The target is a PEPxxWA-CTERM sorting domain-containing protein from Phenylobacterium sp., and the binder is an antibody Fv.

Target: MTYALKIAALAAASALAAASASAAPVQWTTGPGANGHWYELVSSFVTFDTALAAAELATPIAGYDAHLATVTSAEENAFIFNNVFSGLVWFAGSDAEVEGVWKWVAGPEAGTIFRNGFVQPPGTYANWHAGEPNNAGGEDALTGFYFGGLTWNDQCVCATNRYVVEYSGSGPIGGGVPEPSTWALMIVGFGLAGAAVRTGRRRAVAEAA

Starting design: VH: QVQLLESGAVLARPGTSVKISCKASGFDITEFNIHWVKQRPGQGLEWIGGNFPGGGPPMYDPKFQGRVTITADTSTSTVFMELSSLRSEDTAVYYCARNYFQSLGYWGQGTLVTVSS VL: DIQMTQSPSSLSASVGDRVTITCKASQDIEIDLSWYQQKPEKAPKSLIYYADDLVDGVPSRFSGSGSGTDYTLTISSLQPEDFATYYCLQMLKKPYTFGGGTKVEIK

Co-folded model of the target and the binder:
């Protein structure tokens, strides 16, 4: 809520472009592990904090609340890879609070630790690329589909990437009519400045790899 | 080292089928998409489709839907493309390729398919 | 489908020349654009991904630029081994689509 008010003022002029740039949301209804949630690629290149805030303020789909995607099973990881986007994306994982302690920072799984140092807590899922995460300093966030495969990487929160929004919940919860999101206006504003940032981000990713 | 090794050249008659193999080494094929690309003699490159051998259905360019079948055998690290009901315009080199980020970073050597009556 | 219009279709240049090749997409492809070099009877070789990121081992005389719908490959000082056909590829939306190619010939 607080992030949306600050960010929405920056993006007021550009709502139409952000909304039309994304692929339509995809619902996971069949196959092993299907959860009925919706997943949406947002094609704009933004920083982790922008992605996190933007996803929280997206208009619910049929009462399912939005958040930056949390990936808690191999089946969910594969579903997103196959049906949503197989390139580099932000997921809602972070070790910003305590370095080396990775937890989900959005959605129903917020607060769940999925890596603690070199240990994966029982009952959690992670799919780190071999040798990752390897950041010894600085705040990093979770990117999926490193090298265009299923594995994960840690990346500087300052980088820009596309991101996946997950619409989760046990079903429609009833409520008011969905209203147009002012969030789309801000995203387009950042998109216009993103070319220079993307160049810097791309070179940083190549050096880290 | 990432390598993709395709099966040898094929001479085929119209109306038959061909199945091309693409054997991968140096990576786990269940972790990446494998793509297929067509190039007619003296012509440009055309994406046919791809699959994810780790699970999920193949994806095809609609122009090839119905005549192309992409499969994999993960126990031999091999991806296959089968093209049925061959026509003369199917004479081409067929490449398999693997992602490197959002690009086709690794390529097979190509398989020439010649369709002649 | 996203159409990729590559120009010129061919060009002639001398060793040492600066060569510029353009690729225009029918819609915004969000820098999801890669460049390939292909020599006769060889598989394509990846040069650039994400519009301007150089693949490891590719000489620094190659560079990419662009955003939105307009993208450019530049060879800053053409070398004899750079005779080839160059292709762009968008991988934002399926079906993935190549440009028509640019044949670079030496005078």
């Amino acid at each position: 809520m607080t992030y949306a008010l600050k960010i929405a003022a920056l993006a007021a002029a550009s709502a139409l472009a952000a909304a039309s740039a994304s692929a339509a949301p995809v619902q996971w209804t069949t196959g092993p592990g299907a959860n009925g949630h919706w997943y949406e690629l947002v094609s704009s290149f933004v920083t982790f904090d922008t992605a996190l805030a933007a996803a929280e303020l997206a208009t619910p789909i049929a009462g399912y609340d939005a958040h930056l995607a949390t990936v808690t099973s191999a089946e969910e990881n594969a579903f997103i890879f196959n049906n949503v986007f197989s390139g580099l994306v932000w997921f809602a994982g972070s070790d910003a609070e305590v370095e080396g302690v990775w937890k989900w920072v959005a959605g129903p799984e917020a607060g769940t630790i999925f890596r603690n140092g070199f240990v994966q807590p029982p009952g959690t899922y992670a799919n780190w690329h071999a040798g990752e995460p390897n950041n010894a300093g600085g705040e990093d966030a979770l990117t999926g589909f490193y090298f265009g495969g299923l594995t994960w990487n840690d990346q500087c929160v300052c980088a820009t990437n596309r991101y996946v929004v997950e619409y989760s919940g046990s079903g429609p919860i009833g409520g008011g009519v969905p209203e147009p999101s002012t969030w789309a206006l801000m995203i387009v504003g950042f998109g216009l400045a993103g070319a220079a940032v993307r160049t810097g981000r791309r070179r940083a990713v190549a050096e880290a790899a | 080292q990432v390598q993709l090794l395709e099966s040898g050249a094929v001479l085929a008659r119209p109306g038959t089928s061909v199945k091309i193999s693409c054997k991968a080494s140096g990576f786990d094929i269940t972790e990446f998409n494998i793509h297929w690309v067509k190039q007619r003699p003296g012509q440009g490159l055309e994406w046919i489709g791809g699959n994810f051998p780790g699970g999920g259905p193949p994806m095809y360019d609609p122009k090839f839907q119905g005549r192309v079948t992409i499969t994999a055998d993960t126990s031999t690290s091999t991806v296959f493309m089968e093209l049925s009901s061959l026509r003369s315009e199917d004479t081409a080199v067929y490449y398999c390729a693997r992602n490197y980020f959002q690009s086709l970073g690794y390529w097979g050597q190509g398989t020439l398919v010649t369709v002649s009556s | 489908d996203i159409q990729m219009t590559q120009s010129p279709s061919s060009l002639s240049a001398s060793v040492g020349d600066r060569v510029t090749i353009t690729c225009k997409a029918s819609q915004d492809i969000e820098i999801d654009l890669s460049w390939y070099q292909q020599k006769p009877e060889k598989a394509p070789k990846s040069l650039i991904y994400y519009a301007d990121d150089l693949v490891d081992g590719v000489p620094s005389r190659f560079s990419g630029s662009g955003s939105g719908t307009d993208y450019t490959l530049t060879i800053s000082s053409l070398q004899p081994e750079d005779f080839a056909t160059y292709y762009c590829l968008q991988m934002l939306k399926k079906p993935y689509t190549f440009g028509g190619g640019t044949k670079v010939e030496i005078k």

Numbering is sequential along each chain. H: and L: mark the binder's heavy and light chains, and unprefixed residues are the target's. Every structure and outcome here comes from computer prediction, with nothing measured in a lab.

At the start, H:F32 and H:N99 through H:F101 gather around the target's Y146–G149 loop, while H:E31 and H:F101 form backbone hydrogen bonds with L150 and F147. H:N33, H:F52 and H:G55 meet the helix carrying F81 and N82, and H:Q102 lies against F85 and G87. L:I31 rests on F45, and L:E30 and L:D32 engage R162. Each round is compared with the parent, the best design so far.

## Round 1

Is the effect of H:N99I/H:Y100F on affinity enhancing, neutral or detrimental?

Prediction: Detrimental. In the parent, H:N99 sits against G148 and H:Y100 against F147. The variant cannot be placed reliably. Both substitutions remove polar groups that may support the binder's loop, but neither can be blamed individually.

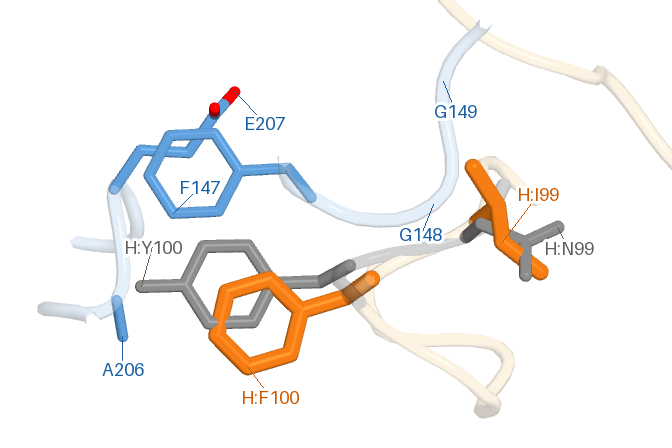
H:N99I/H:Y100F near F147 and G148, with old side chains gray, new ones orange and target residues blue. Throughout, dashed lines are the polar contacts of just the one model drawn; a bond that most other predictions lack is treated as absent in the text.

## Round 2

Is binding diminished in the H:F32T variant?

Prediction: Yes, diminished. The phenylalanine covers F147, G148 and G149, and with threonine the binding arrangement becomes uncertain. Glycines leave the backbone exposed, a surface that a flat ring probably covers better than a short, branched side chain.

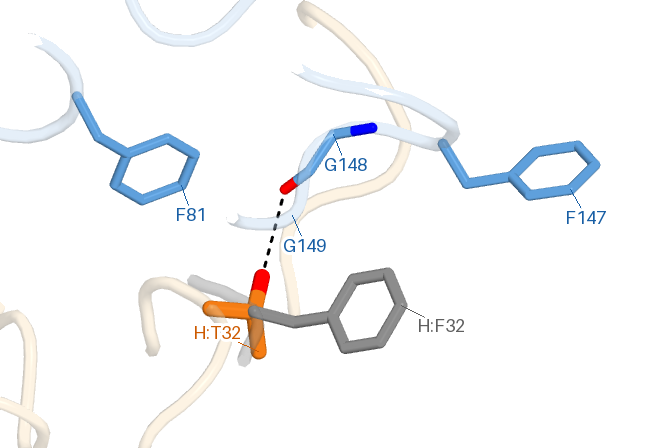
H:F32T beside F147, G148 and G149.

## Round 3

Would L:Y49L be a step backward?

Prediction: No, a step forward. The framework tyrosine has no consistent target partner, whereas leucine meets V205. This hydrophobic pairing may explain the gain, which comes despite the loss of H:G55's backbone hydrogen bond to N82. The variant becomes the parent.

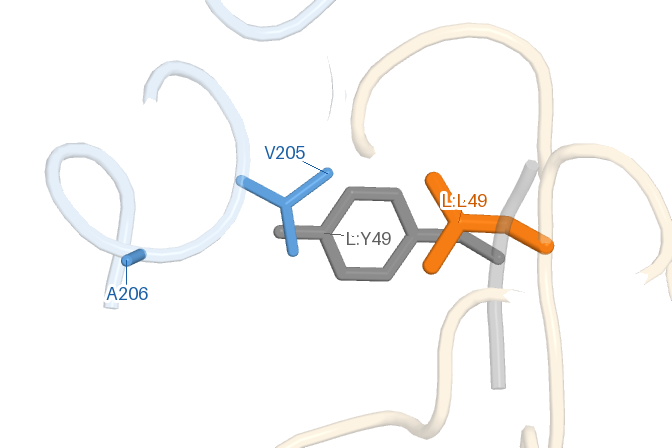
L:Y49L with V205 and A206.

## Round 4

How does H:Q102G alter the interaction?

Prediction: The interaction is greatly diminished. In the parent, glutamine lies against F85 and G87 and hydrogen-bonds to the G87 backbone. The variant has no dependable placement, plausibly because glycine gives up the side chain and loosens the loop.

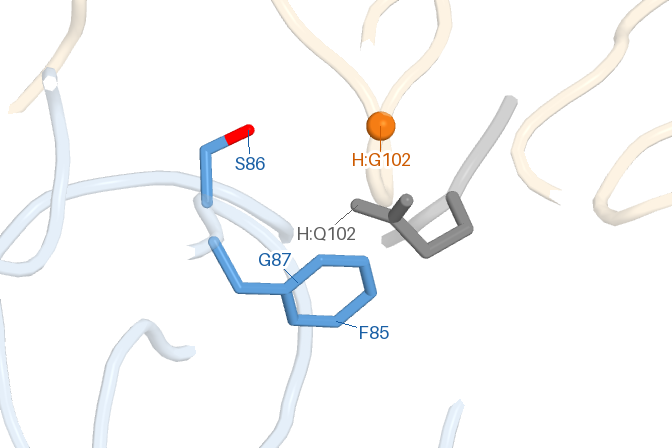
H:Q102G beside F85, S86 and G87.

## Round 5

How should the effect of L:Y50F on affinity be classed?

Prediction: Neutral. Tyrosine contacts R201 and V205, while phenylalanine only grazes L88. Neither the hydroxyl nor those contacts appear essential. The parent stays.

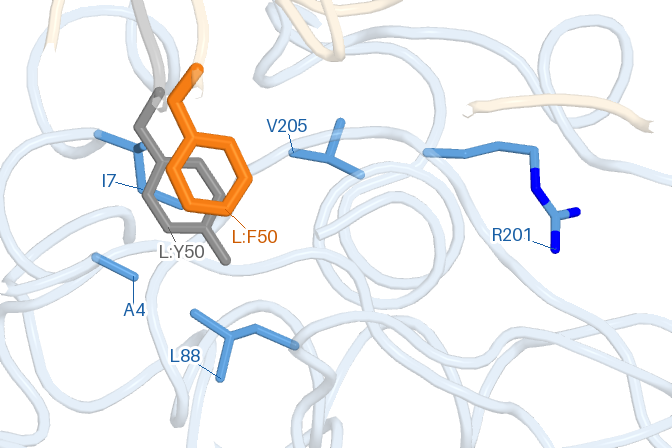
L:Y50F with L88, R201 and V205.

## Round 6

Does H:N33M diminish binding?

Prediction: No; it is greatly enhanced. Asparagine rests on F81, whereas methionine just brushes N82, too little to explain the gain. Nearby, H:P53 takes over contact with F81 and L150 from H:F52, and H:E31 reaches T151. Methionine may therefore help indirectly, by changing how the neighboring loops sit. This variant is the new parent.

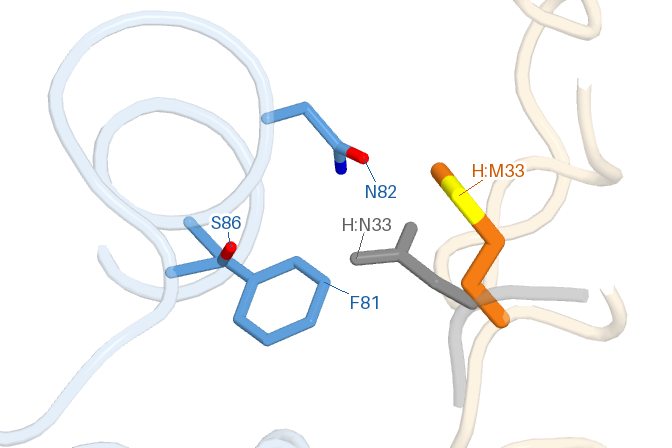
H:N33M near F81, N82 and S86.

## Round 7

Would H:F101T set this binder back?

Prediction: Yes, binding worsens sharply. H:F101 nestles among L88, Y146 and F147, and its backbone hydrogen-bonds to that of F147. With threonine, no convincing complex emerges. It could in principle keep the backbone bond, so the likelier problem is losing a large ring from this hydrophobic patch.

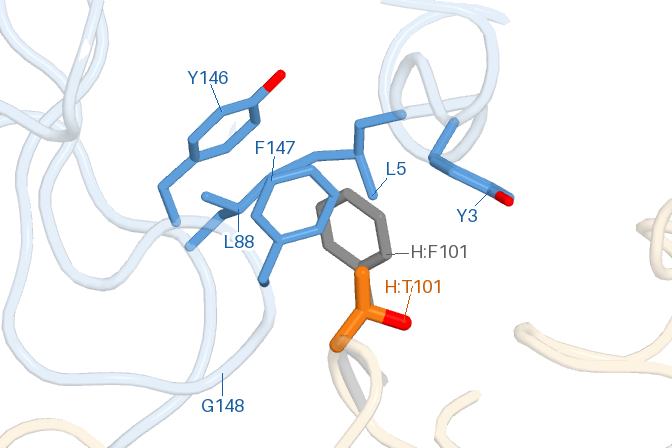
H:F101T, overlaid on the parent's pose, with L88, Y146 and F147.

## Round 8

What does H:Y100F/L:K94G do to the interaction?

Prediction: It is severely diminished. The parent's H:Y100 contacts F147, and L:K94 lightly touches F81, N82 and S86. The variant's position is unresolved. H:Y100F also features in round 1, which casts suspicion on losing the hydroxyl, but it is never tried alone.

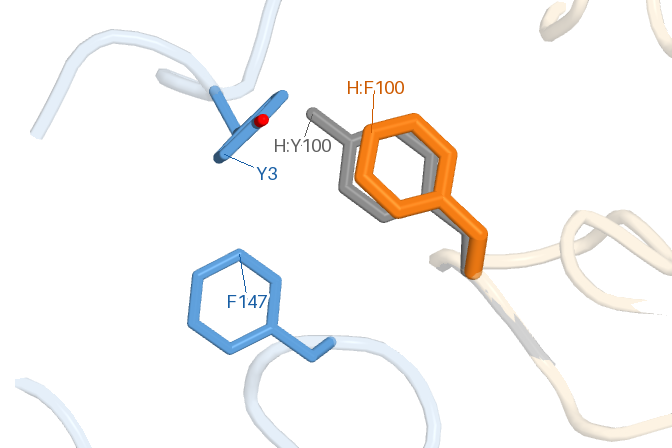
H:Y100F, overlaid on the parent's pose, with Y3 and F147.

## Round 9

Is L:I31G enhancing, neutral or detrimental for affinity?

Prediction: Strongly detrimental. Isoleucine leans on the ring of F45, and with glycine the model finds no trustworthy fit. Losing that hydrophobic contact probably matters, and added flexibility could also unsettle the neighbors that hold R162.

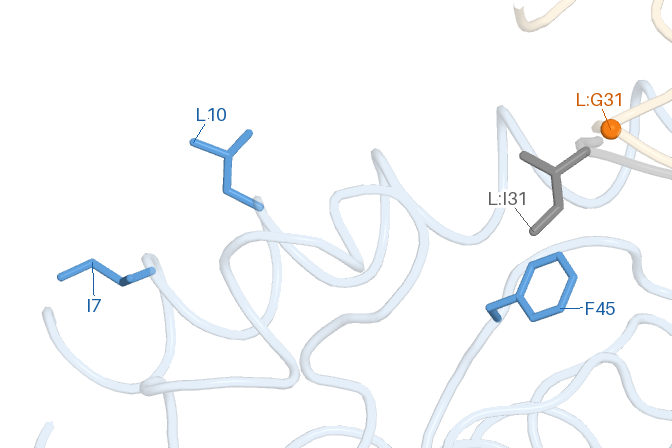
L:I31G near F45.

## Round 10

Is binding diminished with H:Q102M?

Prediction: Yes, greatly. Glutamine sits against G87 in this parent, and methionine leaves the docking uncertain. Since glycine and a side chain of similar length both fare badly, the position seems to need glutamine's polar amide or particular shape.

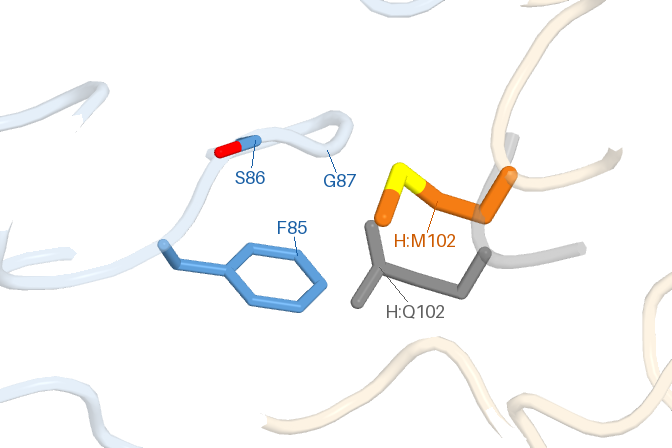
H:Q102M with F85, S86 and G87.

## Round 11

Would H:G54D/L:K94R be a step backward?

Prediction: No, a step forward. H:G54 only skims A78 and L150, whereas aspartate settles against A78 and hydrogen-bonds to N82. At L:94, lysine's glancing contacts give way to hydrogen bonds with S86 and the backbone of F81 and N82. Arginine's broad guanidinium group suits the carbonyls exposed at a helix end.

Elsewhere, H:E31 gains a hydrogen bond to N127 and L:E30 a salt bridge to R162, while L:Y96 loses its hydrogen bond to S86. The substitutions share the credit, and both pass into the parent.

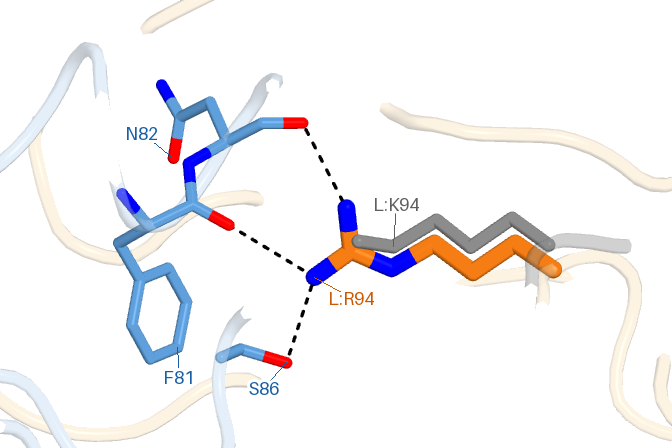
L:K94R with F81, N82 and S86.

## Round 12

How does L:E30Y/L:R94K alter the interaction?

Prediction: The interaction is diminished. Tyrosine at L:30 touches A21 and S43 and keeps the backbone hydrogen bond to R162, but loses glutamate's salt bridge and its hydrogen bond to S43. Lysine at L:94 falls back to faint contact with F81, N82 and S86. H:E31 also releases N127, while H:Q102 gains contact with F85. Polar losses at either substituted site could explain the decline.

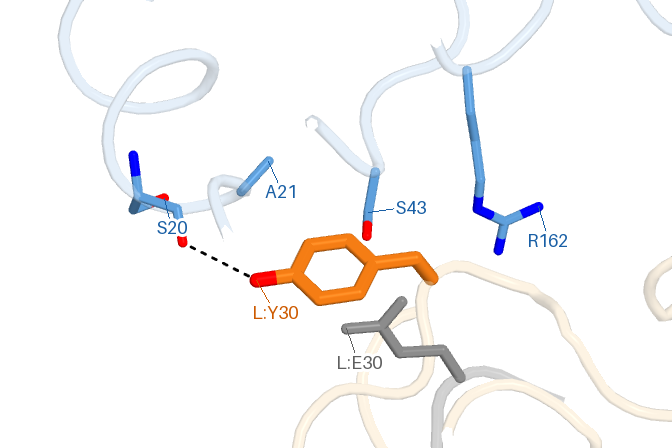
L:E30Y with A21, S43 and R162.

## Round 13

Which describes the effect of H:E31D on affinity: enhancing, neutral or detrimental?

Prediction: Neutral. The shorter aspartate loses the hydrogen bond to N127 but keeps the backbone bond to L150 and the contact with T151. The N127 bond therefore seems dispensable. The parent keeps glutamate.

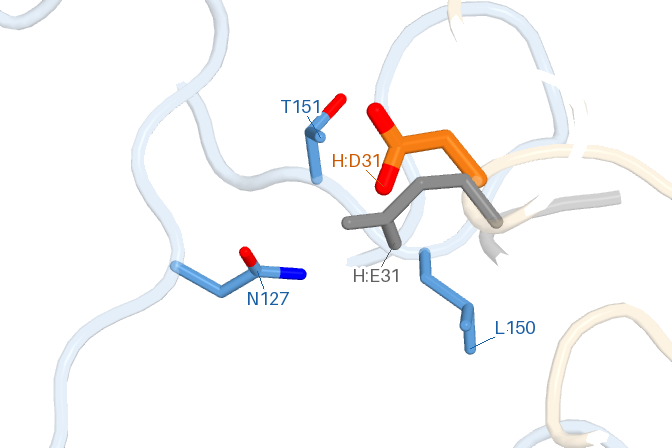
H:E31D with N127, L150 and T151.

## Round 14

Is binding diminished in the H:F32G/L:Y96L variant?

Prediction: Yes, heavily. H:F32 spans F147 through G149 in the parent, whereas L:Y96 scarcely reaches S86. The variant yields no reliable arrangement. Losing the H:F32 ring is the likelier cause, given round 2, though L:Y96L may contribute.

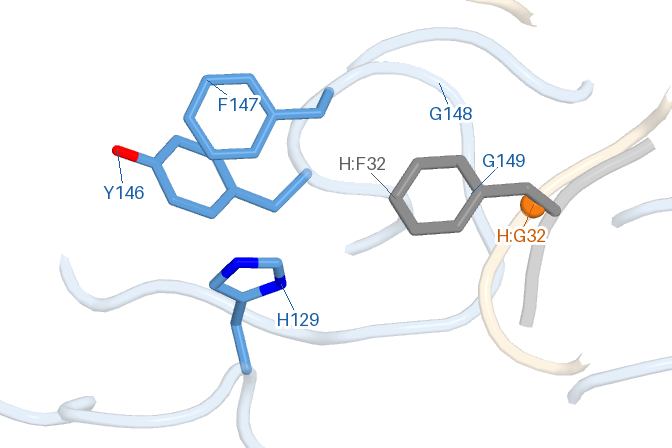
H:F32G, overlaid on the parent's pose, with F147, G148 and G149.

## What the target wants

The best design comes from round 11 and carries H:N33M/H:G54D/L:Y49L/L:K94R. Its modelled interface is confident, and it is predicted to bind far better than the starting design.

Final design: VH: QVQLLESGAVLARPGTSVKISCKASGFDITEFMIHWVKQRPGQGLEWIGGNFPDGGPPMYDPKFQGRVTITADTSTSTVFMELSSLRSEDTAVYYCARNYFQSLGYWGQGTLVTVSS VL: DIQMTQSPSSLSASVGDRVTITCKASQDIEIDLSWYQQKPEKAPKSLILYADDLVDGVPSRFSGSGSGTDYTLTISSLQPEDFATYYCLQMLKRPYTFGGGTKVEIK

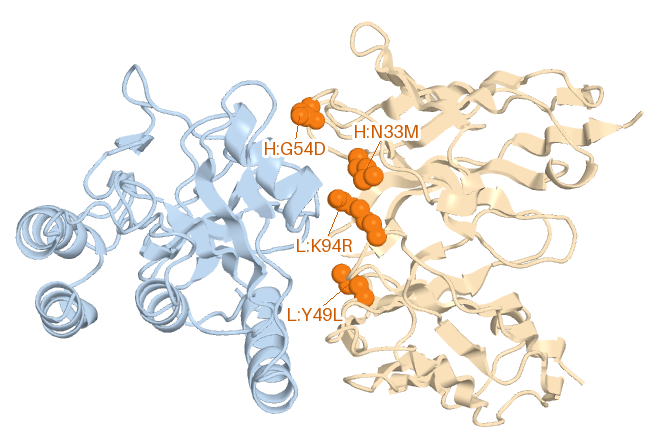
The final complex, with the target pale blue, the binder pale orange and side chains that differ from the start as orange spheres.

The predictions favor aromatic rings at H:32 and H:101 against the Y146–G149 loop, a hydrophobic side chain at L:31 near F45, and glutamine at H:102 beside G87. Around N82 and S86, they favor hydrogen bonding from H:D54 and L:R94, judged as a pair. They also favor methionine at H:33 and leucine at L:49, although neither makes a firm target contact in the final model.

Acidic L:E30 and L:D32 complement R162, and H:Y100 adjoins F147. All seem worth keeping, though none is tested alone. L:Y50F and H:E31D appear tolerated. The changes to avoid, on these predictions, are shrinking H:F32, H:F101 or L:I31, and replacing H:Q102 with glycine or methionine.